The starting design is a 72-residue minibinder that lays one strand and one helix against its target, the UPF0336 protein F8O09_07910 from an unclassified Pseudoclavibacter. All structures and outcomes here are computed, and none has been measured.

Target sequence: MVNLNIAGKTYPATEPYLVAREKVREFASAVFSNSALSRDPRVALDSGYSGVVAPPTFAVIISQRAEQRLLFDPDAGIDFTRLVHGDQRFIHERPIVAGDELTAQLTVTAVRRLGHNAMVTTVTKIRDRDQQLVSTAIATFVIREEPAEAAPETAPETAQGSKEDAR

Starting binder: RRVVFALSLEPLDNGRYRARLEARYADDPPDDPPRGRLEIETADLDLALQFLAEEIAAFIRLLGGDFSFRLQ

The two are predicted to dock like this:
């Protein structure tokens, strides 16, 4: 089950991701964008950008690389196949552009248990090569957990020593 | 199942904009939270509008099924 003690845990930053012009264009196509800012370097330059402008949700590619560290953390106890809710928010300080080299670092900011669900909130800071904040990805995952036990069978009486024996 | 999308664009006090898309099934209990929420915040109004247009287009083309939009 989800480990409540991972609240506050910061995972190692990802390796730098180079935002390639062709990847921006492929992503723009995948999200059905016709934006010339994402496709034509001349239009991007004429508009004051140093490269083609990634669509506003492109940051998911970078934040998901950081989320993998949480996914593969055996101490987190998160089973994403049990996800029943997902929230994603991006706070952009500036648009992502081709030529950016971006790192992402995820912190678990909250873990709460609500009935049969656990709610995990993460904040991922996305920074450029100069360590300037480019975007903040905030995600909330609601995970369905197993019921603690069969309700009526006085199972609680055995719980007296189970946690006591934890090393 | 029919999907309902709620869209919003909200100017914020700091000269920034929040664009939000929420998805739920039409038959979800009304007090339930949405099944998913996707949001951006940016100082660039054009980027916020582009987000909404792209998400609408993606849902229309990828889902191909029953859905509706609501303004909030």
């Amino acid at each position: 089950m989800v480990n409540l003690n991972i609240a506050g845990k910061t995972y190692p930053a990802t390796e730098p991701y180079l935002v390639a012009r062709e990847k921006v264009r492929e992503f723009a196509s995948a999200v059905f964008s016709n934006s010339a800012l994402s496709r034509d370097p001349r239009v991007a330059l004429d508009s004051g950008y140093s490269g083609v402008v990634a669509p506003p949700t492109f940051a998911v590619i970078i934040s998901q690389r950081a989320e993998q560290r949480l996914l593969f953390d055996p101490d987190a106890g998160i089973d994403f196949t049990r996800l029943v809710h997902g929230d994603q928010r991006f706070i952009h300080e500036r648009p992502i552009v081709a030529g950016d080299e971006l790192t992402a670092q995820l912190t678990v900011t909250a873990v709460r248990r609500l009935g049969h669900n656990a709610m995990v909130t993460t904040v991922t800071k996305i920074r450029d090569r100069d360590q300037q904040l480019v975007s903040t990805a905030i995600a909330t995952f609601v995970i369905r957990e197993e019921p603690a036990e069969a309700a009526p069978e006085t199972a609680p009486e055995t719980a007296q020593g189970s946690k006591e024996d934890a090393r | 199942r029919r999907v309902v999308f709620a869209l919003s664009l909200e100017p914020l006090d700091n000269g920034r904009y929040r664009a939000r898309l929420e998805a739920r099934y039409a038959d979800d209990p009304p007090d339930d939270p949405p099944r998913g929420r996707l949001e951006i915040e940016t100082a660039d109004l054009d980027l916020a509008l582009q987000f909404l247009a792209e998400e609408i287009a993606a849902f229309i083309r990828l889902l191909g099924g029953d859905f509706s939009f609501r303004l909030q």

The binder's third strand pairs with a target strand through backbone hydrogen bonds. Along it, binder Arg37 forms a salt bridge with target Asp87, binder Glu39 and Glu41 pair with target Arg89, and binder Ile40 rests against target Pro56 and Phe90. The binder's helix covers target Pro56 and Thr57 and extends over target Val31, Phe32 and Ser33. Each step below modifies the best design so far, the incumbent, and is compared with it.

## Step 1: E54L

Replacing Glu54 in the binder's helix with leucine is strongly disfavored by the calculation. The glutamate lies against target Val31 and hydrogen-bonds to target Ser33. Leucine's side chain cannot make that bond, which may be why the variant has no reliable placement on the target.

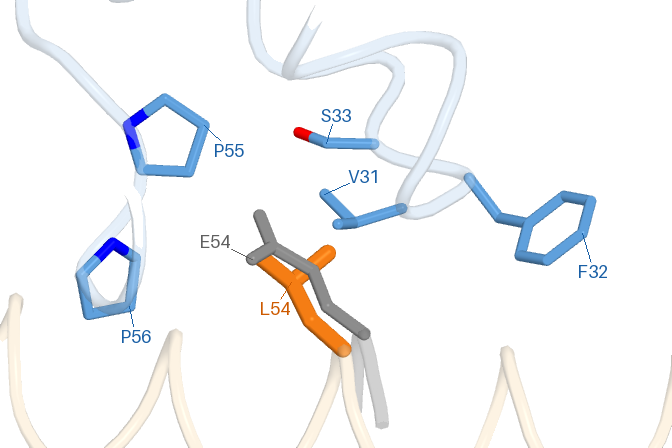
E54L near target Val31, Phe32 and Ser33, with the old side chain gray, the new one orange and target residues blue. Dashes in these pictures mark polar contacts in a single prediction; some don't hold up in repeat predictions, and the text doesn't count them.

## Step 2: Q50M

Q50M, one helical turn earlier, gives a predicted gain. Glutamine touches target Pro56, whereas methionine also reaches target Ser35, Leu37 and Pro55. A flexible nonpolar chain plausibly suits this largely hydrophobic patch. New contacts appear elsewhere too, including a hydrogen bond from binder Asp44 to target Tyr49. This variant becomes the incumbent.

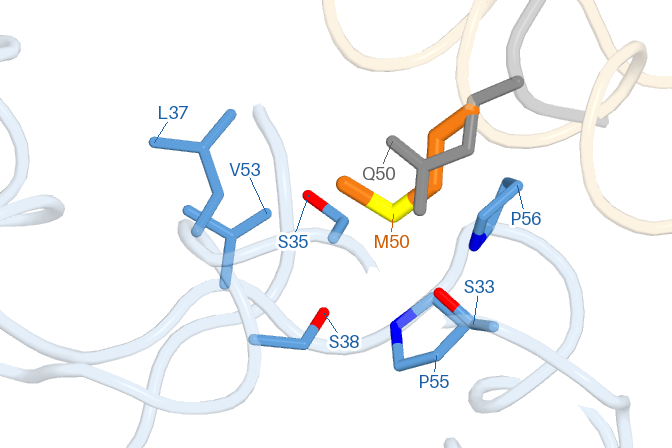
Q50M among target Ser35, Leu37, Pro55 and Pro56.

## Step 3: R16Q

With R16Q in its second strand, the binder ranks worse. Arg16 donates a hydrogen bond to the backbone of target His92, while glutamine finds no lasting partner, perhaps because it is shorter and uncharged. An added contact between binder Leu62 and target Phe32 does not compensate.

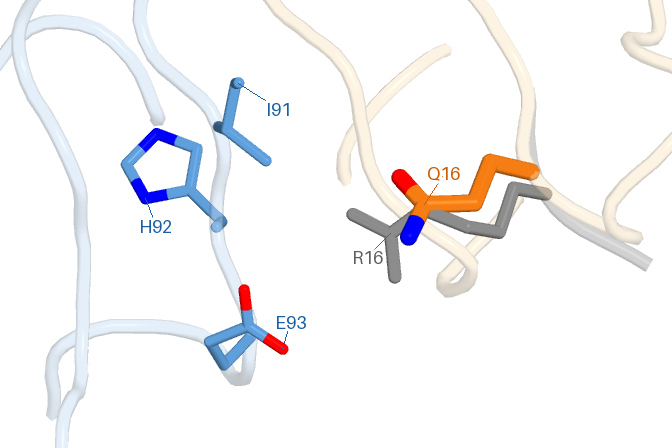
R16Q beside target Ile91, His92 and Glu93.

## Step 4: R61W

R61W, late in the helix, makes a poorer predicted binder. Arginine lies against target Phe32, but tryptophan only grazes target Val31. The binder shifts, gaining some contacts while its Glu54 loses the bond to target Ser33. The rigid ring seems unable to sit where the flexible arginine does.

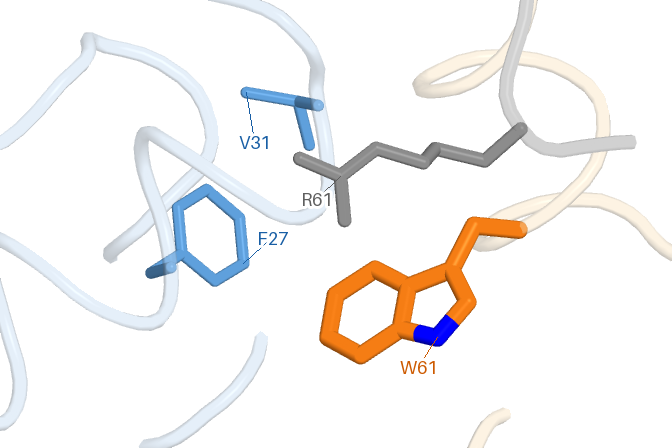
R61W near target Phe27 and Val31, with the old binder superimposed on the new pose.

## Step 5: I40Y

The replacement I40Y, in the pairing strand, scores far below the incumbent. Isoleucine meets the nonpolar rings of target Pro56 and Phe90, and with tyrosine no convincing complex emerges. The larger, hydroxyl-tipped side chain probably crowds this site and disturbs the strand pairing.

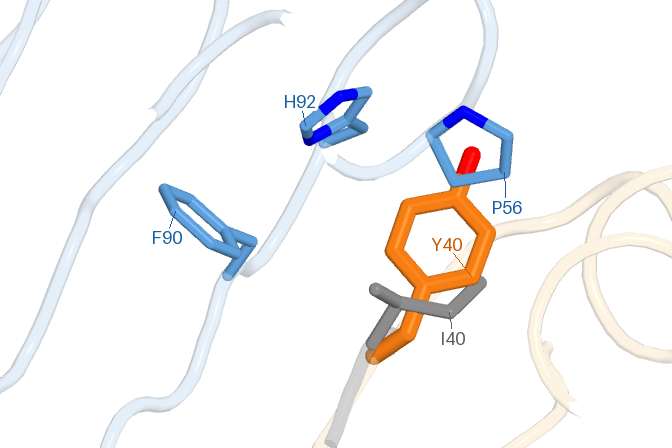
I40Y beside target Pro56, Phe90 and His92.

## Step 6: R35L, G36M, E39D, I40W

Together, these replacements in the third strand bring a large predicted loss, and the binder's position becomes uncertain. Tryptophan may crowd the Ile40 site as tyrosine appears to, and aspartate shortens the side chain that reaches target Arg89. Binder positions 35 and 36, near target His85, change too, so no single cause can be assigned.

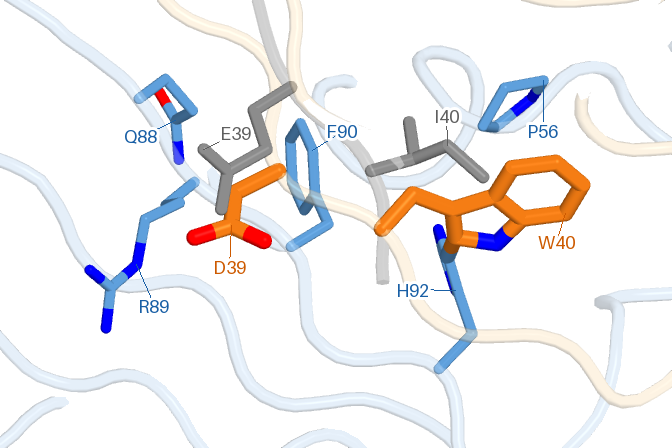
E39D and I40W near target Pro56, Arg89 and Phe90.

## Step 7: E54W

Tryptophan at binder position 54 ranks far worse than glutamate. It touches target Ser33 and Asn34 but makes no hydrogen bond to the serine. The binder moves, losing backbone bonds to target His85 and Gly86, which suggests that bulk on the helix can disturb the strand pairing as well.

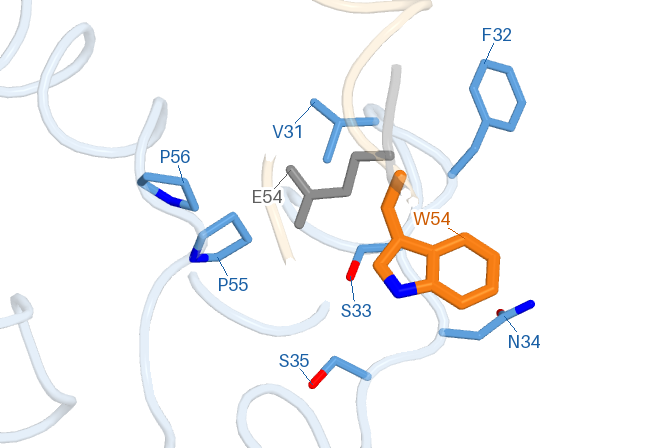
E54W near target Val31, Ser33 and Asn34.

## Step 8: R37H, E39S, I40L, E41V

The calculation strongly disfavors this set of strand replacements and finds no dependable pose. Serine and valine cannot form the salt bridges that binder Glu39 and Glu41 make with target Arg89. That is a plausible cause, although the side chains facing target Asp87 and Phe90 change at the same time.

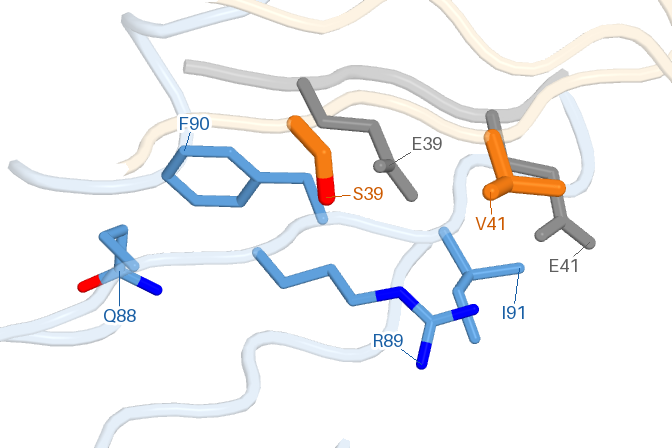
E41V and E39S along target Gln88, Arg89, Phe90 and Ile91.

## Step 9: P34Y, T42K, M50Y, A57Q

This combination is a much poorer predicted binder, with no settled position on the target. Binder Pro34 lies in a loop by target His85, while binder Thr42 and Ala57 only skim target His92 and Phe32, respectively. Met50 has the broadest contact of these, making its replacement a suspect, though this step cannot isolate it.

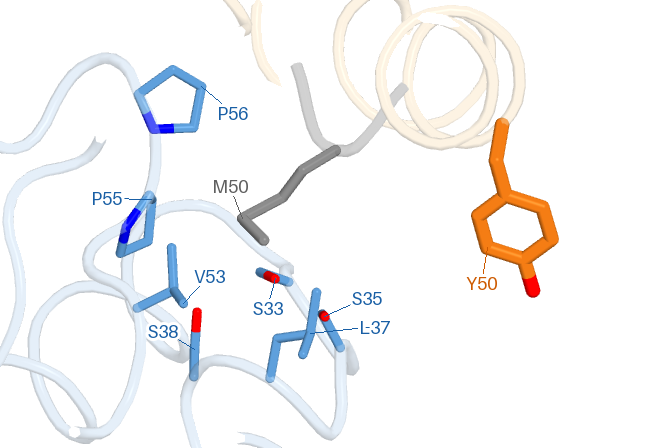
M50Y near target Ser35, Leu37 and Pro56, with the variant superimposed on the earlier design's pose.

## Step 10: R37H

Taken alone, R37H scores below the incumbent. Histidine hydrogen-bonds to target Asp87 and keeps the backbone pairing with target Gln88, but the bond to target Gly86 disappears, as does that from binder Pro34 to target His85. A long, positive arginine may complement the aspartate better than a mostly neutral histidine.

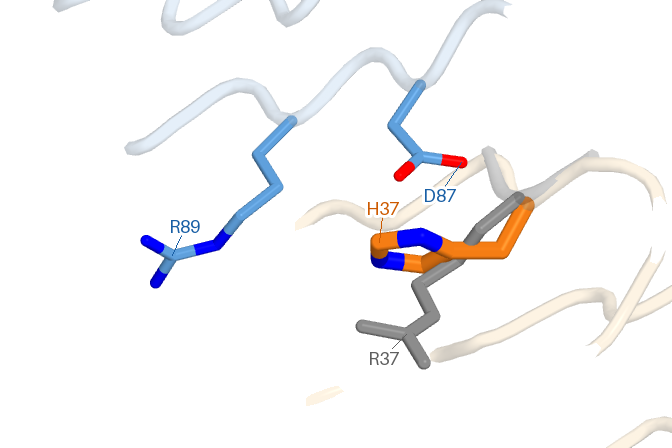
R37H beside target Asp87 and Arg89.

## Step 11: E54N

E54N ranks about level with the incumbent and is not carried forward. The binder shifts and this position loses touch with target Val31, yet asparagine still hydrogen-bonds to target Ser33. Set beside leucine and tryptophan, this suggests that the bond matters more than the negative charge.

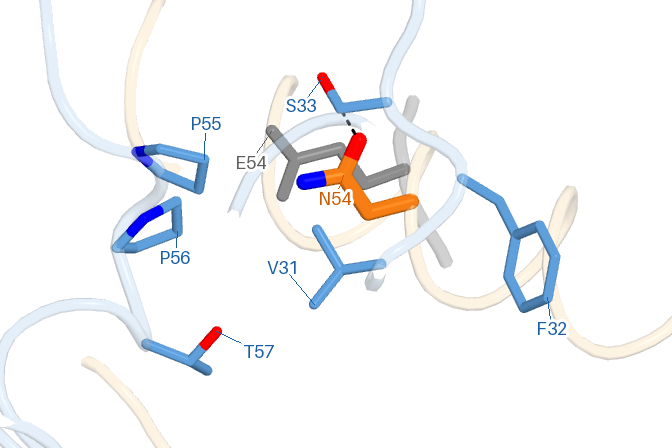
E54N near target Val31, Ser33 and Thr57.

## Step 12: R18V, I40Y, D44N, F51V

A large predicted loss follows these replacements, and the binder cannot be placed reliably. R18V removes a positive charge close to target Arg89, which might be expected to help. However, F51V shrinks a side chain covering target Pro56 and Thr57, D44N alters a partner of target Tyr49, and I40Y causes a large loss even alone.

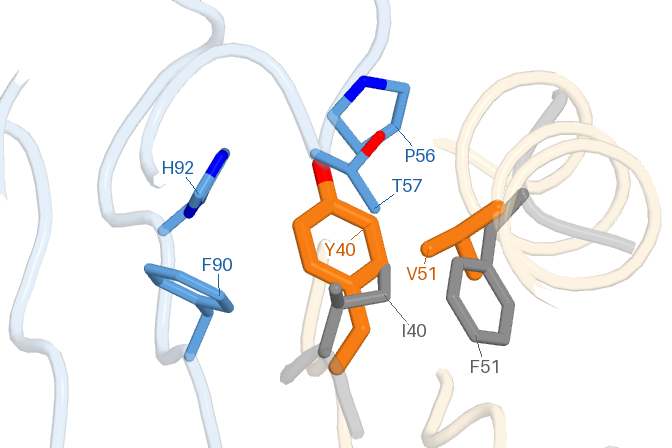
I40Y and F51V near target Pro56, Thr57 and Phe90.

## Step 13: M50Y

By itself, M50Y ranks far worse. Methionine's fit against target Ser35, Leu37, Pro55 and Pro56 gives way to an ill-defined complex. The patch apparently accepts a slender, flexible chain more readily than a broad ring, and this replacement could suffice to explain step 9.

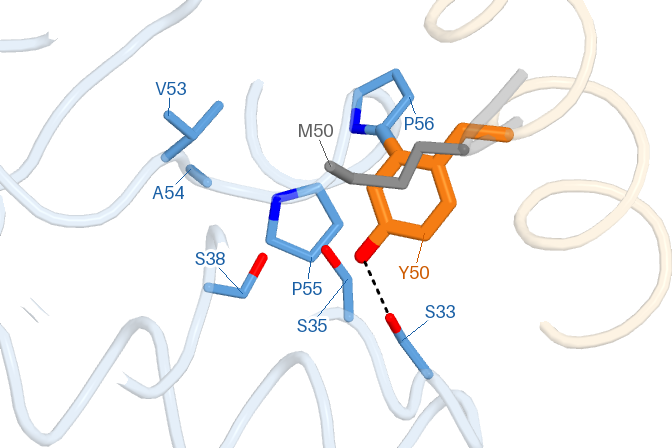
M50Y among target Ser35, Val53, Pro55 and Pro56.

## Step 14: R16T, R37Y, L38S, R61V

The variant with these replacements scores far below the incumbent and has no trustworthy pose. It gives up arginines that meet target His92, Asp87 and Phe32, along with a leucine lying against target Thr57 and Gln88. Several losses may add up, but their shares are unknown.

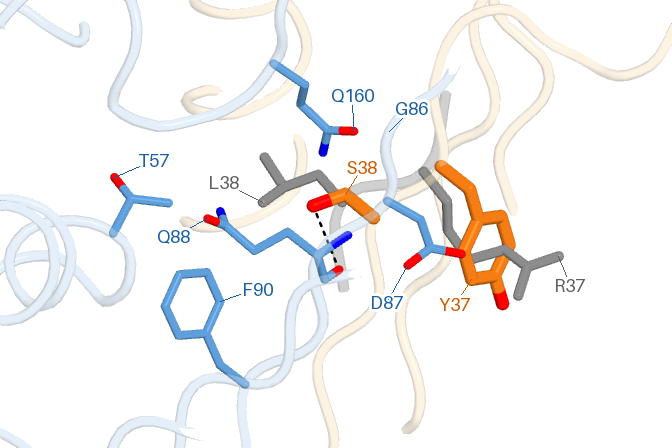
R37Y and L38S near target Thr57, Asp87 and Gln88.

## Step 15: R16K, Y25F, L45E, D46H

This set is favored by the calculation and becomes the incumbent. Binder Lys16 keeps the bond to the backbone of target His92 and adds a salt bridge with target Glu93. Early in the binder's helix, His46 retains aspartate's contact with target Leu37 and adds a hydrogen bond to target Tyr49.

Binder positions 25 and 45 have no persistent target contact before or after, and backbone bonds to target His85 and Gly86 are lost. The new polar contacts are a likely source of the gain, but no replacement is tested alone.

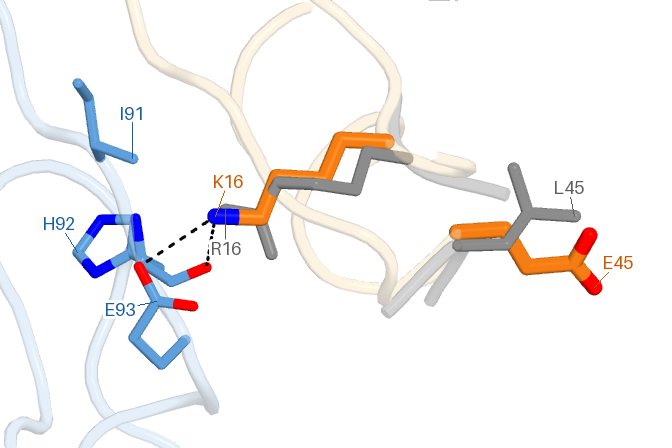
R16K and L45E, shown with target Ile91, His92 and Glu93.

## Step 16: E54D

E54D leaves the ranking essentially unchanged, so glutamate stays. Aspartate gives up contact with target Val31 but preserves the hydrogen bond to target Ser33, again pointing to that bond as the useful feature. Binder Lys16 loses its bond to target His92 without evident net cost.

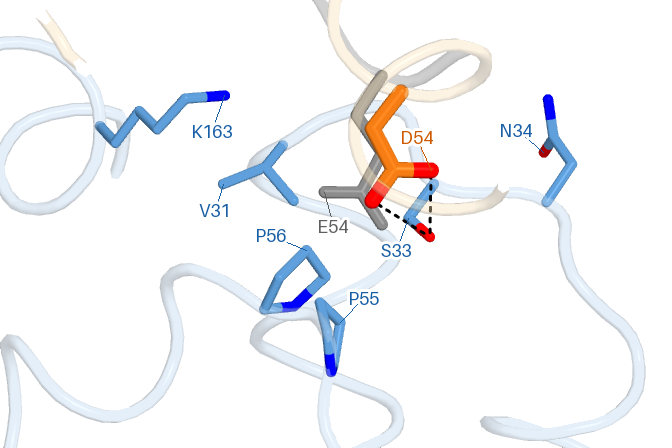
E54D near target Val31, Ser33 and Asn34.

## Step 17: R37E, D44R, E55L, R61A

These replacements yield a much poorer predicted binder, which adopts a different pose. Binder Glu37 keeps its backbone bonds but brings a negative charge beside target Asp87, probably causing repulsion. D44R forfeits contact with target Tyr49 and Pro95, R61A with target Phe32, and E55L a marginal touch on target Lys163. Any of these may contribute.

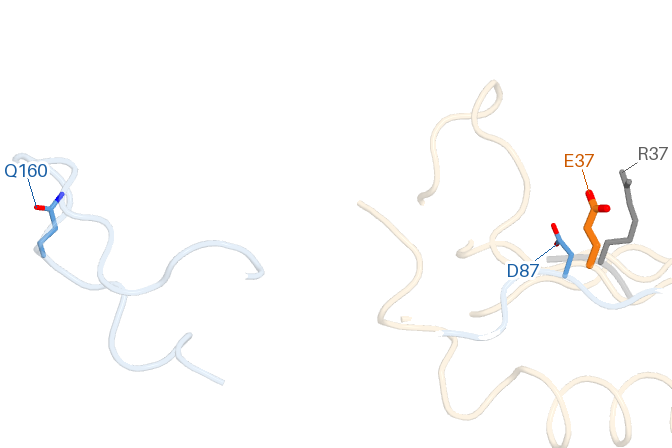
R37E with target Asp87 and Gln160.

## Step 18: F5V, K16M, F25L, R35E

This group is strongly disfavored by the calculation. Binder Met16 merely brushes target Ile91 and His92, lacking lysine's hydrogen bond and salt bridge, and binder Glu35 just reaches target Gly86. Binder positions 5 and 25 hold no steady contact with the target, so contacts cannot explain any part they play. Smaller side chains there might loosen the binder's own fold.

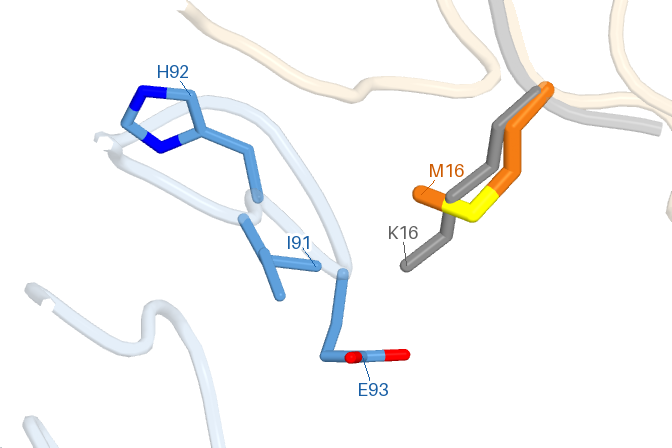
K16M beside target Ile91, His92 and Glu93.

## The resulting design

The best design is that of step 15, which carries R16K, Y25F, L45E, D46H and Q50M. It ranks far better than the start, and its interface is predicted with confidence.

Final binder: RRVVFALSLEPLDNGKYRARLEARFADDPPDDPPRGRLEIETADEHLALMFLAEEIAAFIRLLGGDFSFRLQ

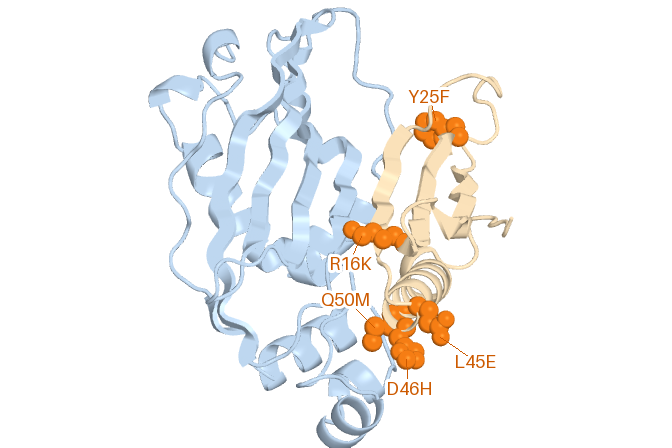
The whole final complex, with the target pale blue, the binder pale orange and side chains that differ from the start as orange spheres.

The predictions favor a binder strand that pairs with the target backbone from Asp87 to His92 and complements its charges. Binder Arg37 faces target Asp87, and binder Glu39 and Glu41 flank target Arg89, although these glutamates are changed only in combinations. Between them, the compact, nonpolar Ile40 suits target Pro56 and Phe90.

On the binder's helix, the predictions favor a flexible hydrophobic Met50 near target Leu37 and Pro56, with binder Phe51 alongside, and arginine over tryptophan at position 61 by target Phe32. Position 54 appears to need a hydrogen-bonding partner for target Ser33, with glutamate, aspartate and asparagine serving about equally. At the edge of the interface, the favored design has a long, positive side chain at position 16 near target His92 and Glu93, and polar groups at 44 and 46 for target Tyr49.

The clearest choices to avoid are tyrosine at binder position 40 or 50 and leucine or tryptophan at 54, each a large predicted loss on its own. Neutral residues at 16 and departures from arginine at 37 also rank worse wherever they are tried.